The target is a MepB family protein from Myroides.

Target sequence: MQIYLNHLQANVSISNPMTPLTELSPIHEKNEYNAHTFKIGEKKVIYRQAKITPKKIGLFVAIWKRNKQGITQPYQTDDAFDFMMISVQTDKCNGYFLFPKEVLGSLGIISTNNKEGKRGMRVYPTLETDMNKQALKTYHSQISFFHVVK

Starting binder: MTEEEYIEALEELGKKKPDLAGLVSKEFVREAFGSASPSLTPKEKARDYLEDIAEATGLITLKEVDEFFKEVEQ

The predicted pose of the binder on its target:
């Protein structure tokens, strides 16, 4: 996690090395996504680490919250966050997606007035030759938000 | 069974287990199946998908995954 936070703070246009990273907090759930929230300056970020799915191209990440009854639900446009950060580590790449909330709305990932969002998504950090038409579409919708970390 | 028949069965599972509903919608399952290795059969794609959900979320157990396949493929 820390290498992605350091890269974000130093290298991405929403911040610089002097911009404080504050309020780093784990989300109180048992999960394999290393779920946290934090702020960078005044920007609120939801952080997840994507999971490798060995028999599928791409990675899977859970991106849900729970209601008062403990039932999962998608994030929504009026939730208090600015970005969703999804880190990726595979044999081929190391980096993270940084999605503005508005982009998540347009991609149907978070709920809008007209459409319920999703509780999980697949992310594609690399172009693979065996991707079908739908996976390619998703890759192209995501890749401009990907930041390589070395 | 075909991929489409498994996609329909998975959506029905989401009606019985509301926590899964958005993870087993037809749109989301079609994307997951499209990401799967081309060597996998429709059954293997469906099982691999549910096992990924079970391991990643705990919203379904591996025993419940086995029960799903017993019901669908009688």
């Amino acid at each position: 996690m820390q290498i992605y936070l350091n890269h974000l703070q130093a290298n991405v246009s929403i911040s610089n090395p002097m911009t404080p990273l504050t309020e780093l907090s784990p989300i109180h759930e048992k999960n394999e996504y290393n779920a946290h929230t934090f702020k960078i300056g005044e920007k609120k970020v939801i952080y997840r680490q994507a999971k490798i799915t060995p028999k599928k191209i791409g990675l899977f990440v859970a991106i849900w919250k729970r209601n008062k009854q403990g039932i999962t639900q998608p994030y929504q446009t009026d939730d208090a966050f600015d970005f969703m950060m999804i880190s990726v580590q595979t044999d081929k790449c190391n980096g993270y997606f940084l999605f503005p909330k508005e982009v998540l709305g347009s991609l149907g990932i978070i709920s809008t007035n007209n459409k319920e969002g999703k509780r999980g998504m697949r992310v594609y950090p690399t172009l693979e030759t065996d991707m079908n038409k739908q996976a390619l579409k998703t890759y192209h919708s995501q890749i401009s938000f990907f930041h390589v970390v070395k | 069974m075909t991929e489409e028949e498994y996609i329909e069965a998975l959506e029905e599972l989401g009606k019985k287990k509301p926590d899964l509903a958005g993870l087993v919608s037809k749109e989301f399952v079609r994307e997951a199946f499209g990401s799967a290795s081309p060597s996998l059969t429709p059954k293997e794609k469906a099982r691999d998908y549910l096992e990924d959900i079970a391991e990643a979320t705990g919203l379904i157990t591996l025993k419940e995954v086995d029960e799903f396949f017993k019901e669908v493929e009688q």

Every structure and binding outcome here is a computed prediction, and none has been measured.

The starting binder has no reliable placement on the target, so L23 in its helix 2 and E27 in its helix 3 have no known partners. Does L23F+E27Y make it stickier? No, it is predicted to be less sticky. With the added aromatic rings it remains unplaced, so contacts cannot explain the result.

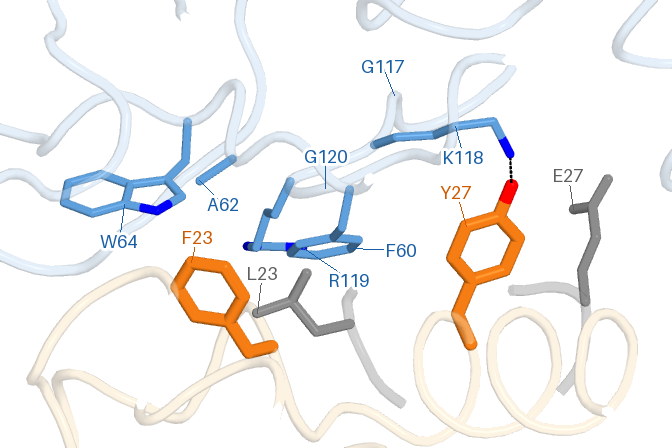
L23F+E27Y near target F60, W64 and R119, with old side chains gray, new ones orange and target residues blue. These views use one predicted model apiece and draw its polar contacts as dashes; only those that persist from model to model count as bonds in the text.

G22Y+D48I replaces a glycine in helix 2 and an acid in helix 4 of the same unplaced binder. Gain, loss, or wash? A predicted loss. The bulkier, more hydrophobic residues bring no dependable interface.

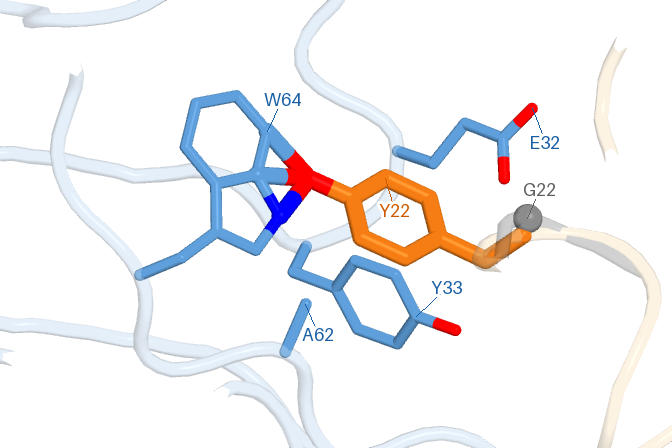
G22Y near target Y33 and W64, with the old binder laid onto the new pose.

L40E puts a charge in place of a loop leucine with no known contacts. Tighter or looser binding? Looser, by prediction, and the binder's position stays uncertain.

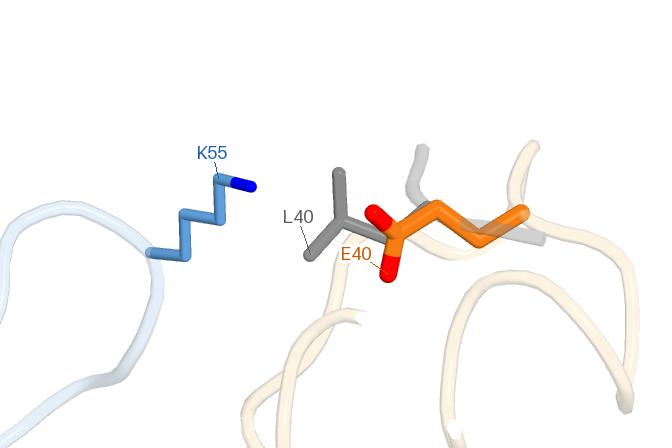
L40E beside target K55.

Does D19Q+S37A, which removes a charge from helix 2 and a hydroxyl from a loop, make the binder stickier? No, it is modelled as about equally sticky. No contacts can be trusted before or after, and the start remains the running best.

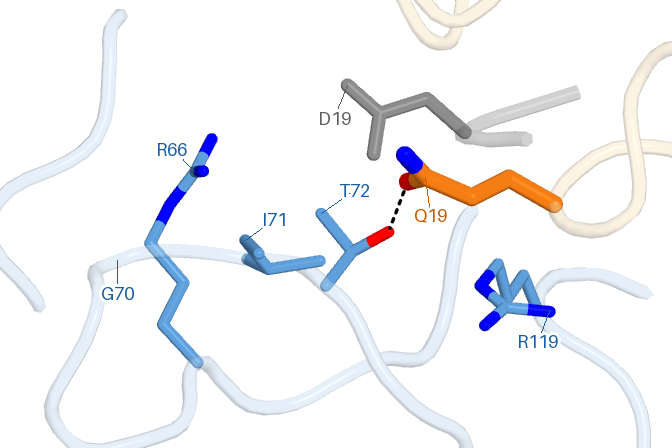
D19Q near target R66, T72 and R119.

D19A+D52N neutralizes acids in the binder's helices 2 and 4. Quick check: gain, loss, or wash? A computed loss, again without a reliable complex to suggest why.

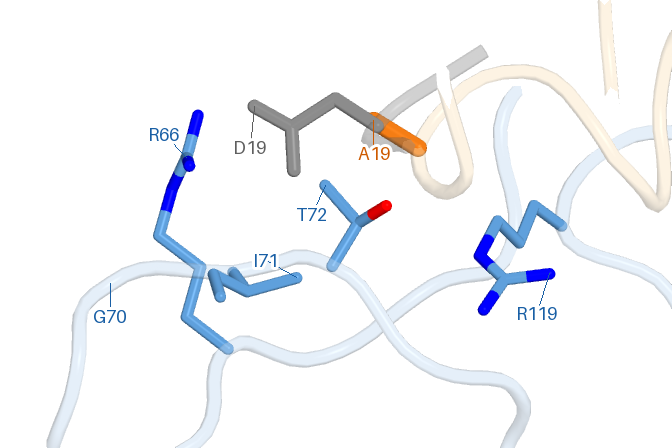
D19A near target R66, I71 and T72.

K26E+S35A+D48L reverses a charge and trims a serine in helix 3, and makes an acid in helix 4 hydrophobic. Tighter or looser? Binding is predicted to be looser. The binder is still unplaced, and no single edit can be blamed.

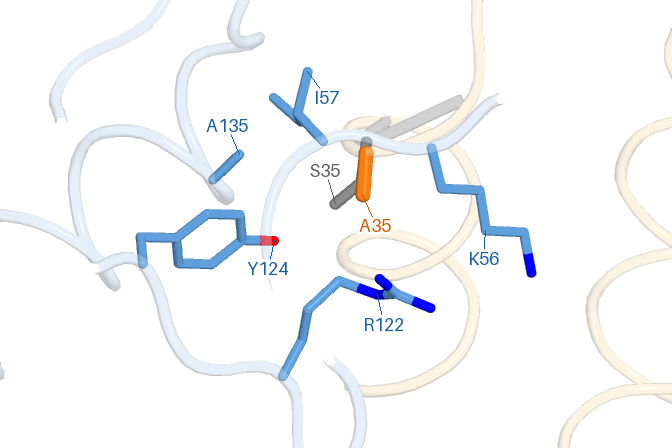
S35A near target K56, I57 and Y124.

Does E31K, a lone charge reversal in helix 3, make the starting binder stickier? No, it is expected to be less sticky. Neither the glutamate nor the lysine has an identifiable partner.

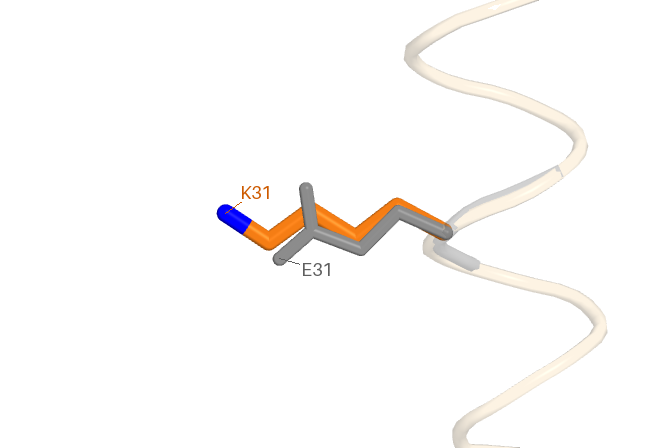
E31K with the old binder laid onto the new pose and no target residue close enough to draw.

S35A+Y49H trims the helix 3 serine and exchanges a helix 4 tyrosine for histidine, neither having known contacts. Gain, loss, or wash? A large predicted gain, and this variant becomes the running best. The binder now has a defined position, with a backbone hydrogen bond between its A35 and target I57, while H49 only grazes target K56. Alanine may steady the helix, but S35A was also part of a losing variant, and neither edit is tested alone.

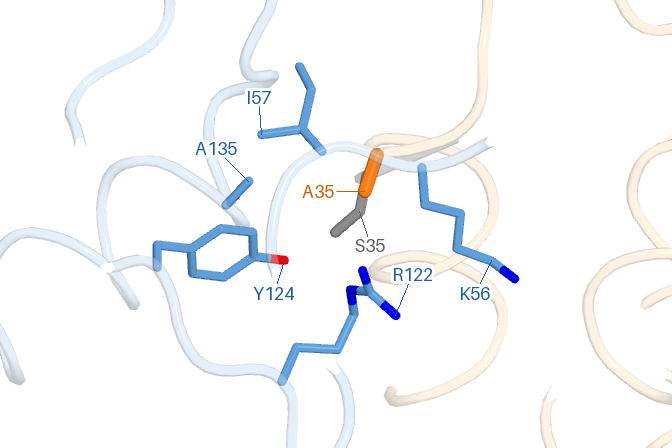
S35A near target I57, R122 and Y124.

In this complex, binder D19 packs against target T72 and hydrogen-bonds to it, while the loop residue A36 brushes target K55 and K56. Tighter or looser after D19S+A36E? Far looser, as modelled. E36 gains a salt bridge to target K56, but S19 gives up T72 and merely skims target R119. Binder E31, A32 and A56 lose packing too, so the new bridge seems to be outweighed by losses elsewhere.

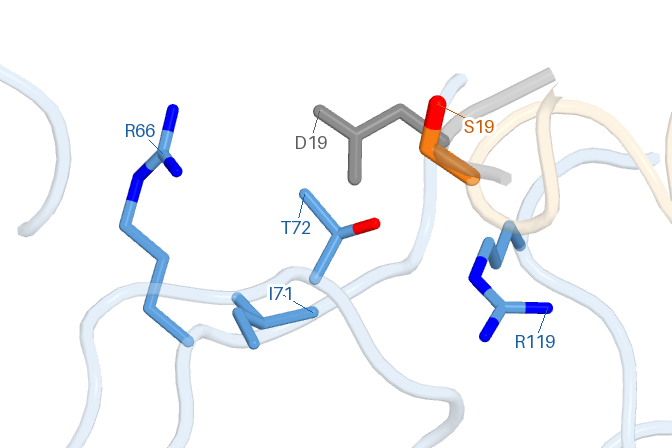
D19S near target R66, T72 and R119.

Binder E27 bonds through its backbone to target Q134, and F28 rests on target F60, G120, M121 and R122. T57, in helix 4, meets target Y33 and F60. Does E27Y+F28Q+T57I make the binder stickier? No, the prediction is far less sticky, with no dependable placement left. Losing the well-packed phenylalanine is a plausible cause, though the other edits may contribute.

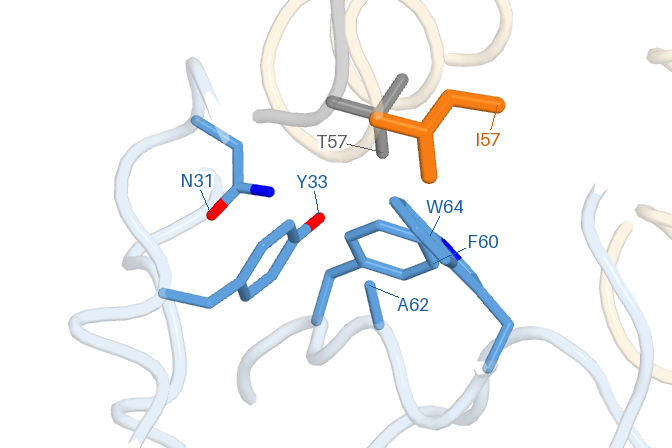
T57I near target Y33, F60 and W64, with the variant laid onto the earlier design's pose.

Binder E31 lies against target R122 and Q134 and hydrogen-bonds to Y124 and T138. G34 grazes target D130 and N132, while D48 leans on target K55 and forms a salt bridge with K56. Is E31D+G34N+D48V a gain, loss, or wash? A large computed loss, and the complex becomes uncertain. A shorter acid may miss its partners, asparagine may crowd the glycine's spot, and valine cannot form a salt bridge, but these effects cannot be separated.

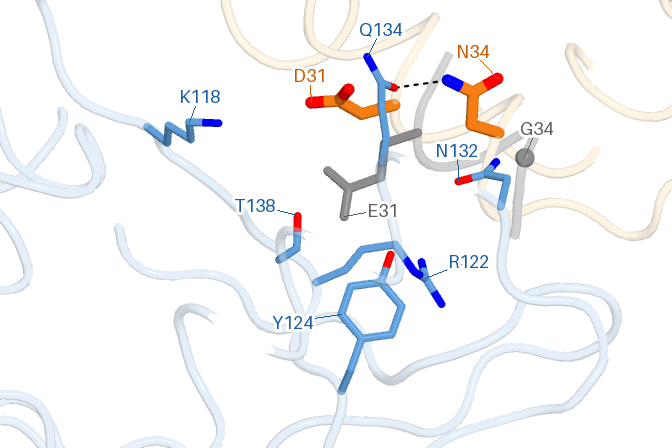
E31D+G34N near target R122, Y124, N132 and T138.

Binder A32, in helix 3, touches target K56. Tighter or looser after A32N? Tighter, by prediction, and the edit joins the running best. Asparagine keeps that contact and reaches target R122, packing against it and forming a hydrogen bond. An amide oxygen suits arginine's hydrogen-bond donors, which probably outweighs the lost bond between binder E31 and target T138.

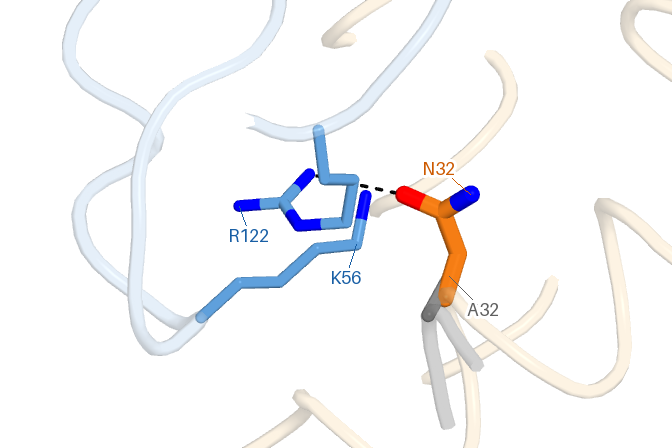
A32N beside target K56 and R122.

Binder K17, in a loop, has no steady partner, while A35 and S37 bond backbone to backbone with target I57 and K55, respectively. Does K17Y+A35V+S37K make the binder stickier? Yes, it is modelled as stickier, and all three edits are carried forward. Both backbone bonds survive. V35 now nestles among target K56, I57, R122 and Y124, K37 lies against target K55, and the backbone of binder G34 bonds to target N132. Y17 finds no steady contact, so the added packing is the likelier explanation, although no edit is isolated.

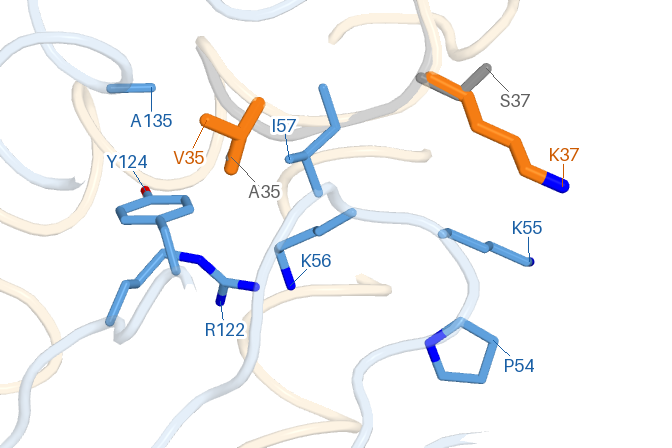
A35V+S37K near target K55, K56, I57, R122 and Y124.

V35S puts a small polar residue in that valine's place among target K56, I57, R122 and Y124. Quick check: gain, loss, or wash? A large predicted loss. Serine keeps the backbone bond and adds a hydrogen bond to target Y124, but the valine's packing disappears, as does that of binder E55 on target K51. Filling this site with nonpolar atoms appears to matter more than adding a hydrogen bond.

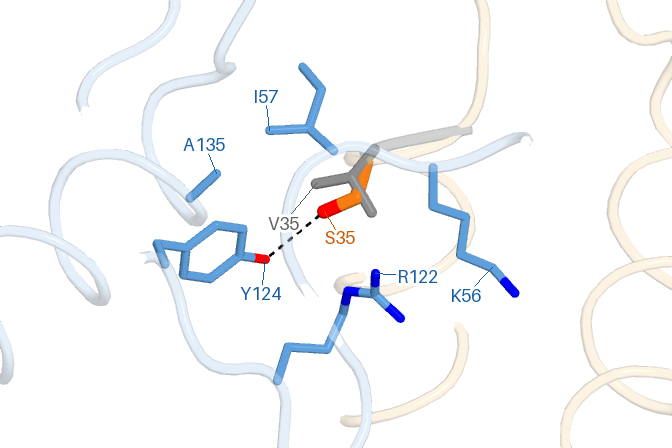
V35S near target I57, R122 and Y124.

In the running best, D19 forms a salt bridge with target R66 and bonds to T72, while E31 touches target R122 and bonds to Y124. Tighter or looser after D19P+E31K? Looser, in the prediction. Proline retains only a backbone bond to target T72, and K31 rests on target Q134 with its positive charge close to target K118. Both the lost polar contacts and the repulsion could hurt.

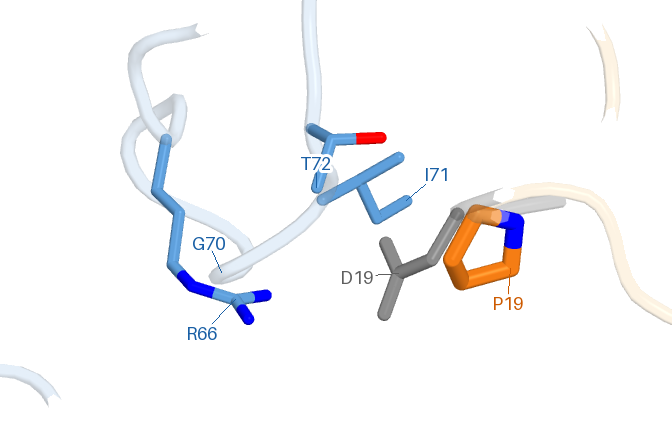
D19P near target R66, I71 and T72.

Binder A56, in helix 4, packs against target Y33, K51 and F60 and shares a backbone bond with target E32, while V35 fills its site by target I57. Does V35S+A56E make the binder stickier? No, it is computed to be far less sticky. E56 gains a salt bridge to target K51 and hydrogen bonds to Y33, but loses the E32 bond. S35 keeps little of the valine's packing, and binder D19 loses its bonds to target R66 and T72. Since V35S alone is already very costly, the effect of A56E remains unclear.

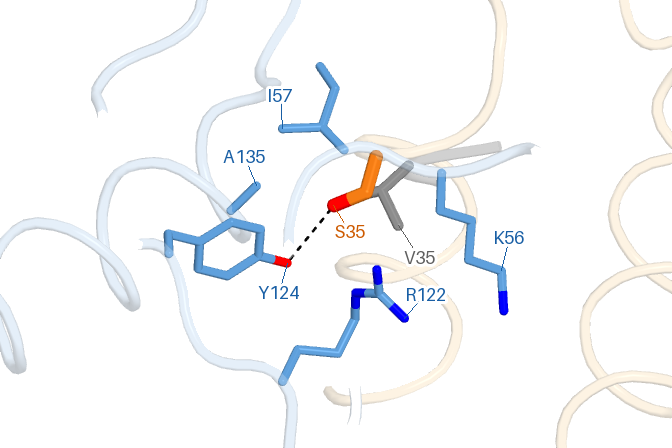
V35S near target K56, I57 and Y124.

Binder D48 still leans on target K55 and pairs with target K56. Is D48K a gain, loss, or wash? A large modelled loss, leaving the binder without a reliable position. The likely reason is that a positive charge now faces the target's lysines, turning attraction into repulsion.

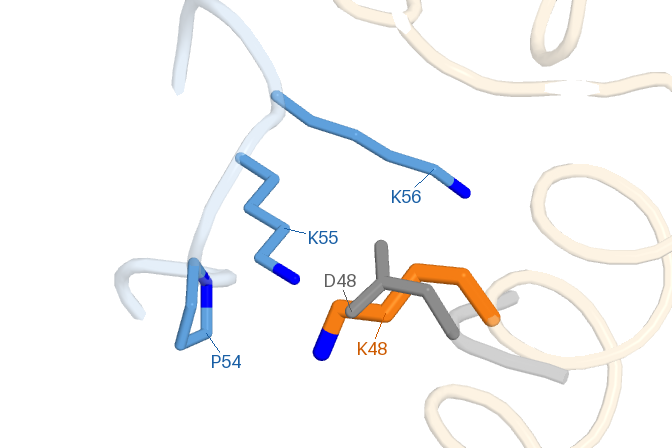
D48K near target P54, K55 and K56.

D48Q+T57W neutralizes that same acid and enlarges binder T57, which now touches only target Y33. Tighter or looser? Far looser, by prediction. Tryptophan spreads over target Y33, F60, V61, A62, W64 and G120, while Q48 keeps its contact with target K55 but lacks the salt bridge. Binder D19, L23 and N32 each lose some packing. The missing charge, a shift forced by the large ring, or both may be responsible.

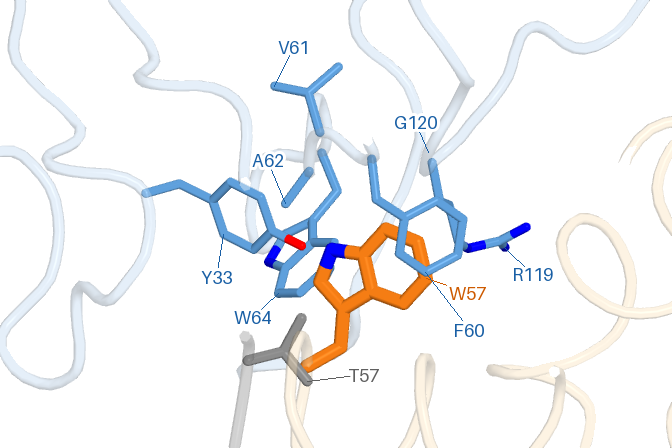
T57W near target Y33, F60, A62 and W64.

Does T57Q alone, replacing the threonine against target Y33 with a longer polar side chain, make the binder stickier? No, it is predicted to be less sticky. Glutamine leaves Y33 for target F60 and A62 and hydrogen-bonds to W64. Some contacts appear elsewhere, but binder D19 loses its salt bridge to target R66, and F28 loses touch with target G120. As with tryptophan, a larger residue here may disturb the wider fit.

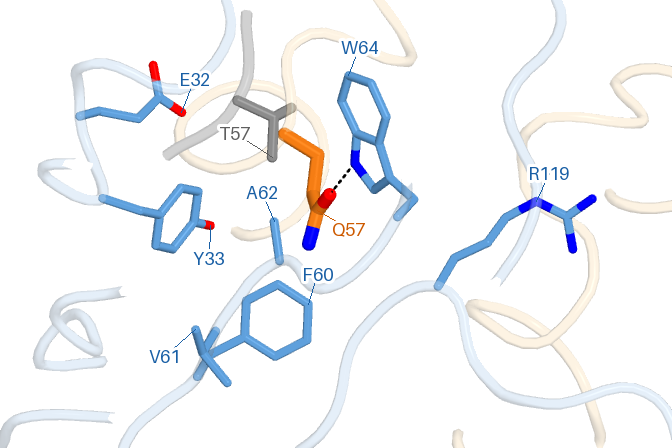
T57Q near target Y33, F60, A62 and W64.

The best design overall carries K17Y+A32N+S35V+S37K+Y49H. It is predicted to bind far better than the start, with a confidently modelled interface.

Final binder: MTEEEYIEALEELGKKYPDLAGLVSKEFVRENFGVAKPSLTPKEKARDHLEDIAEATGLITLKEVDEFFKEVEQ

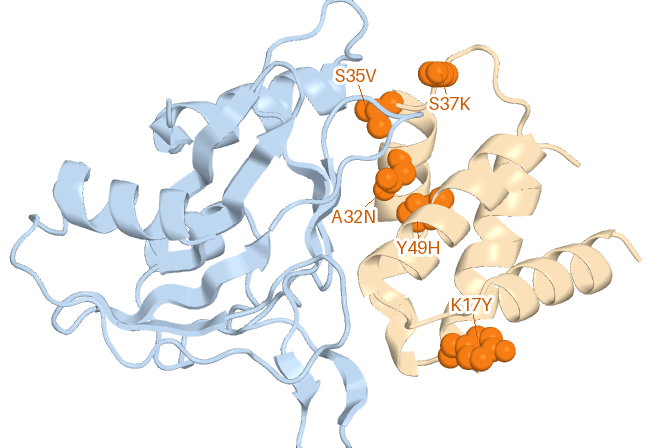
The final complex, with the target pale blue, the binder pale orange and side chains that differ from the start as orange spheres.

What does this target want from a binder? The predictions favor acids facing its basic residues: binder D48 and D52 at target K56, D19 at target R66, and E55 at target K51. Of these, only D48 is tested by a lone edit. They also favor a compact nonpolar side chain such as valine at binder position 35, and an amide at 32 that reaches target R122. In the model, the ring of binder F28 lies against target F60 and G120 to R122, E31 bonds to target Y124, and the backbones of V35 and K37 pair with target I57 and K55. Small residues at binder positions 56 and 57 sit against target Y33.

The predictions argue against a positive charge at binder position 48, serine at 35 and, less firmly, lysine at 31 or larger side chains at 57. They favor preserving the existing packing and salt bridges over trading them for a new contact at one spot.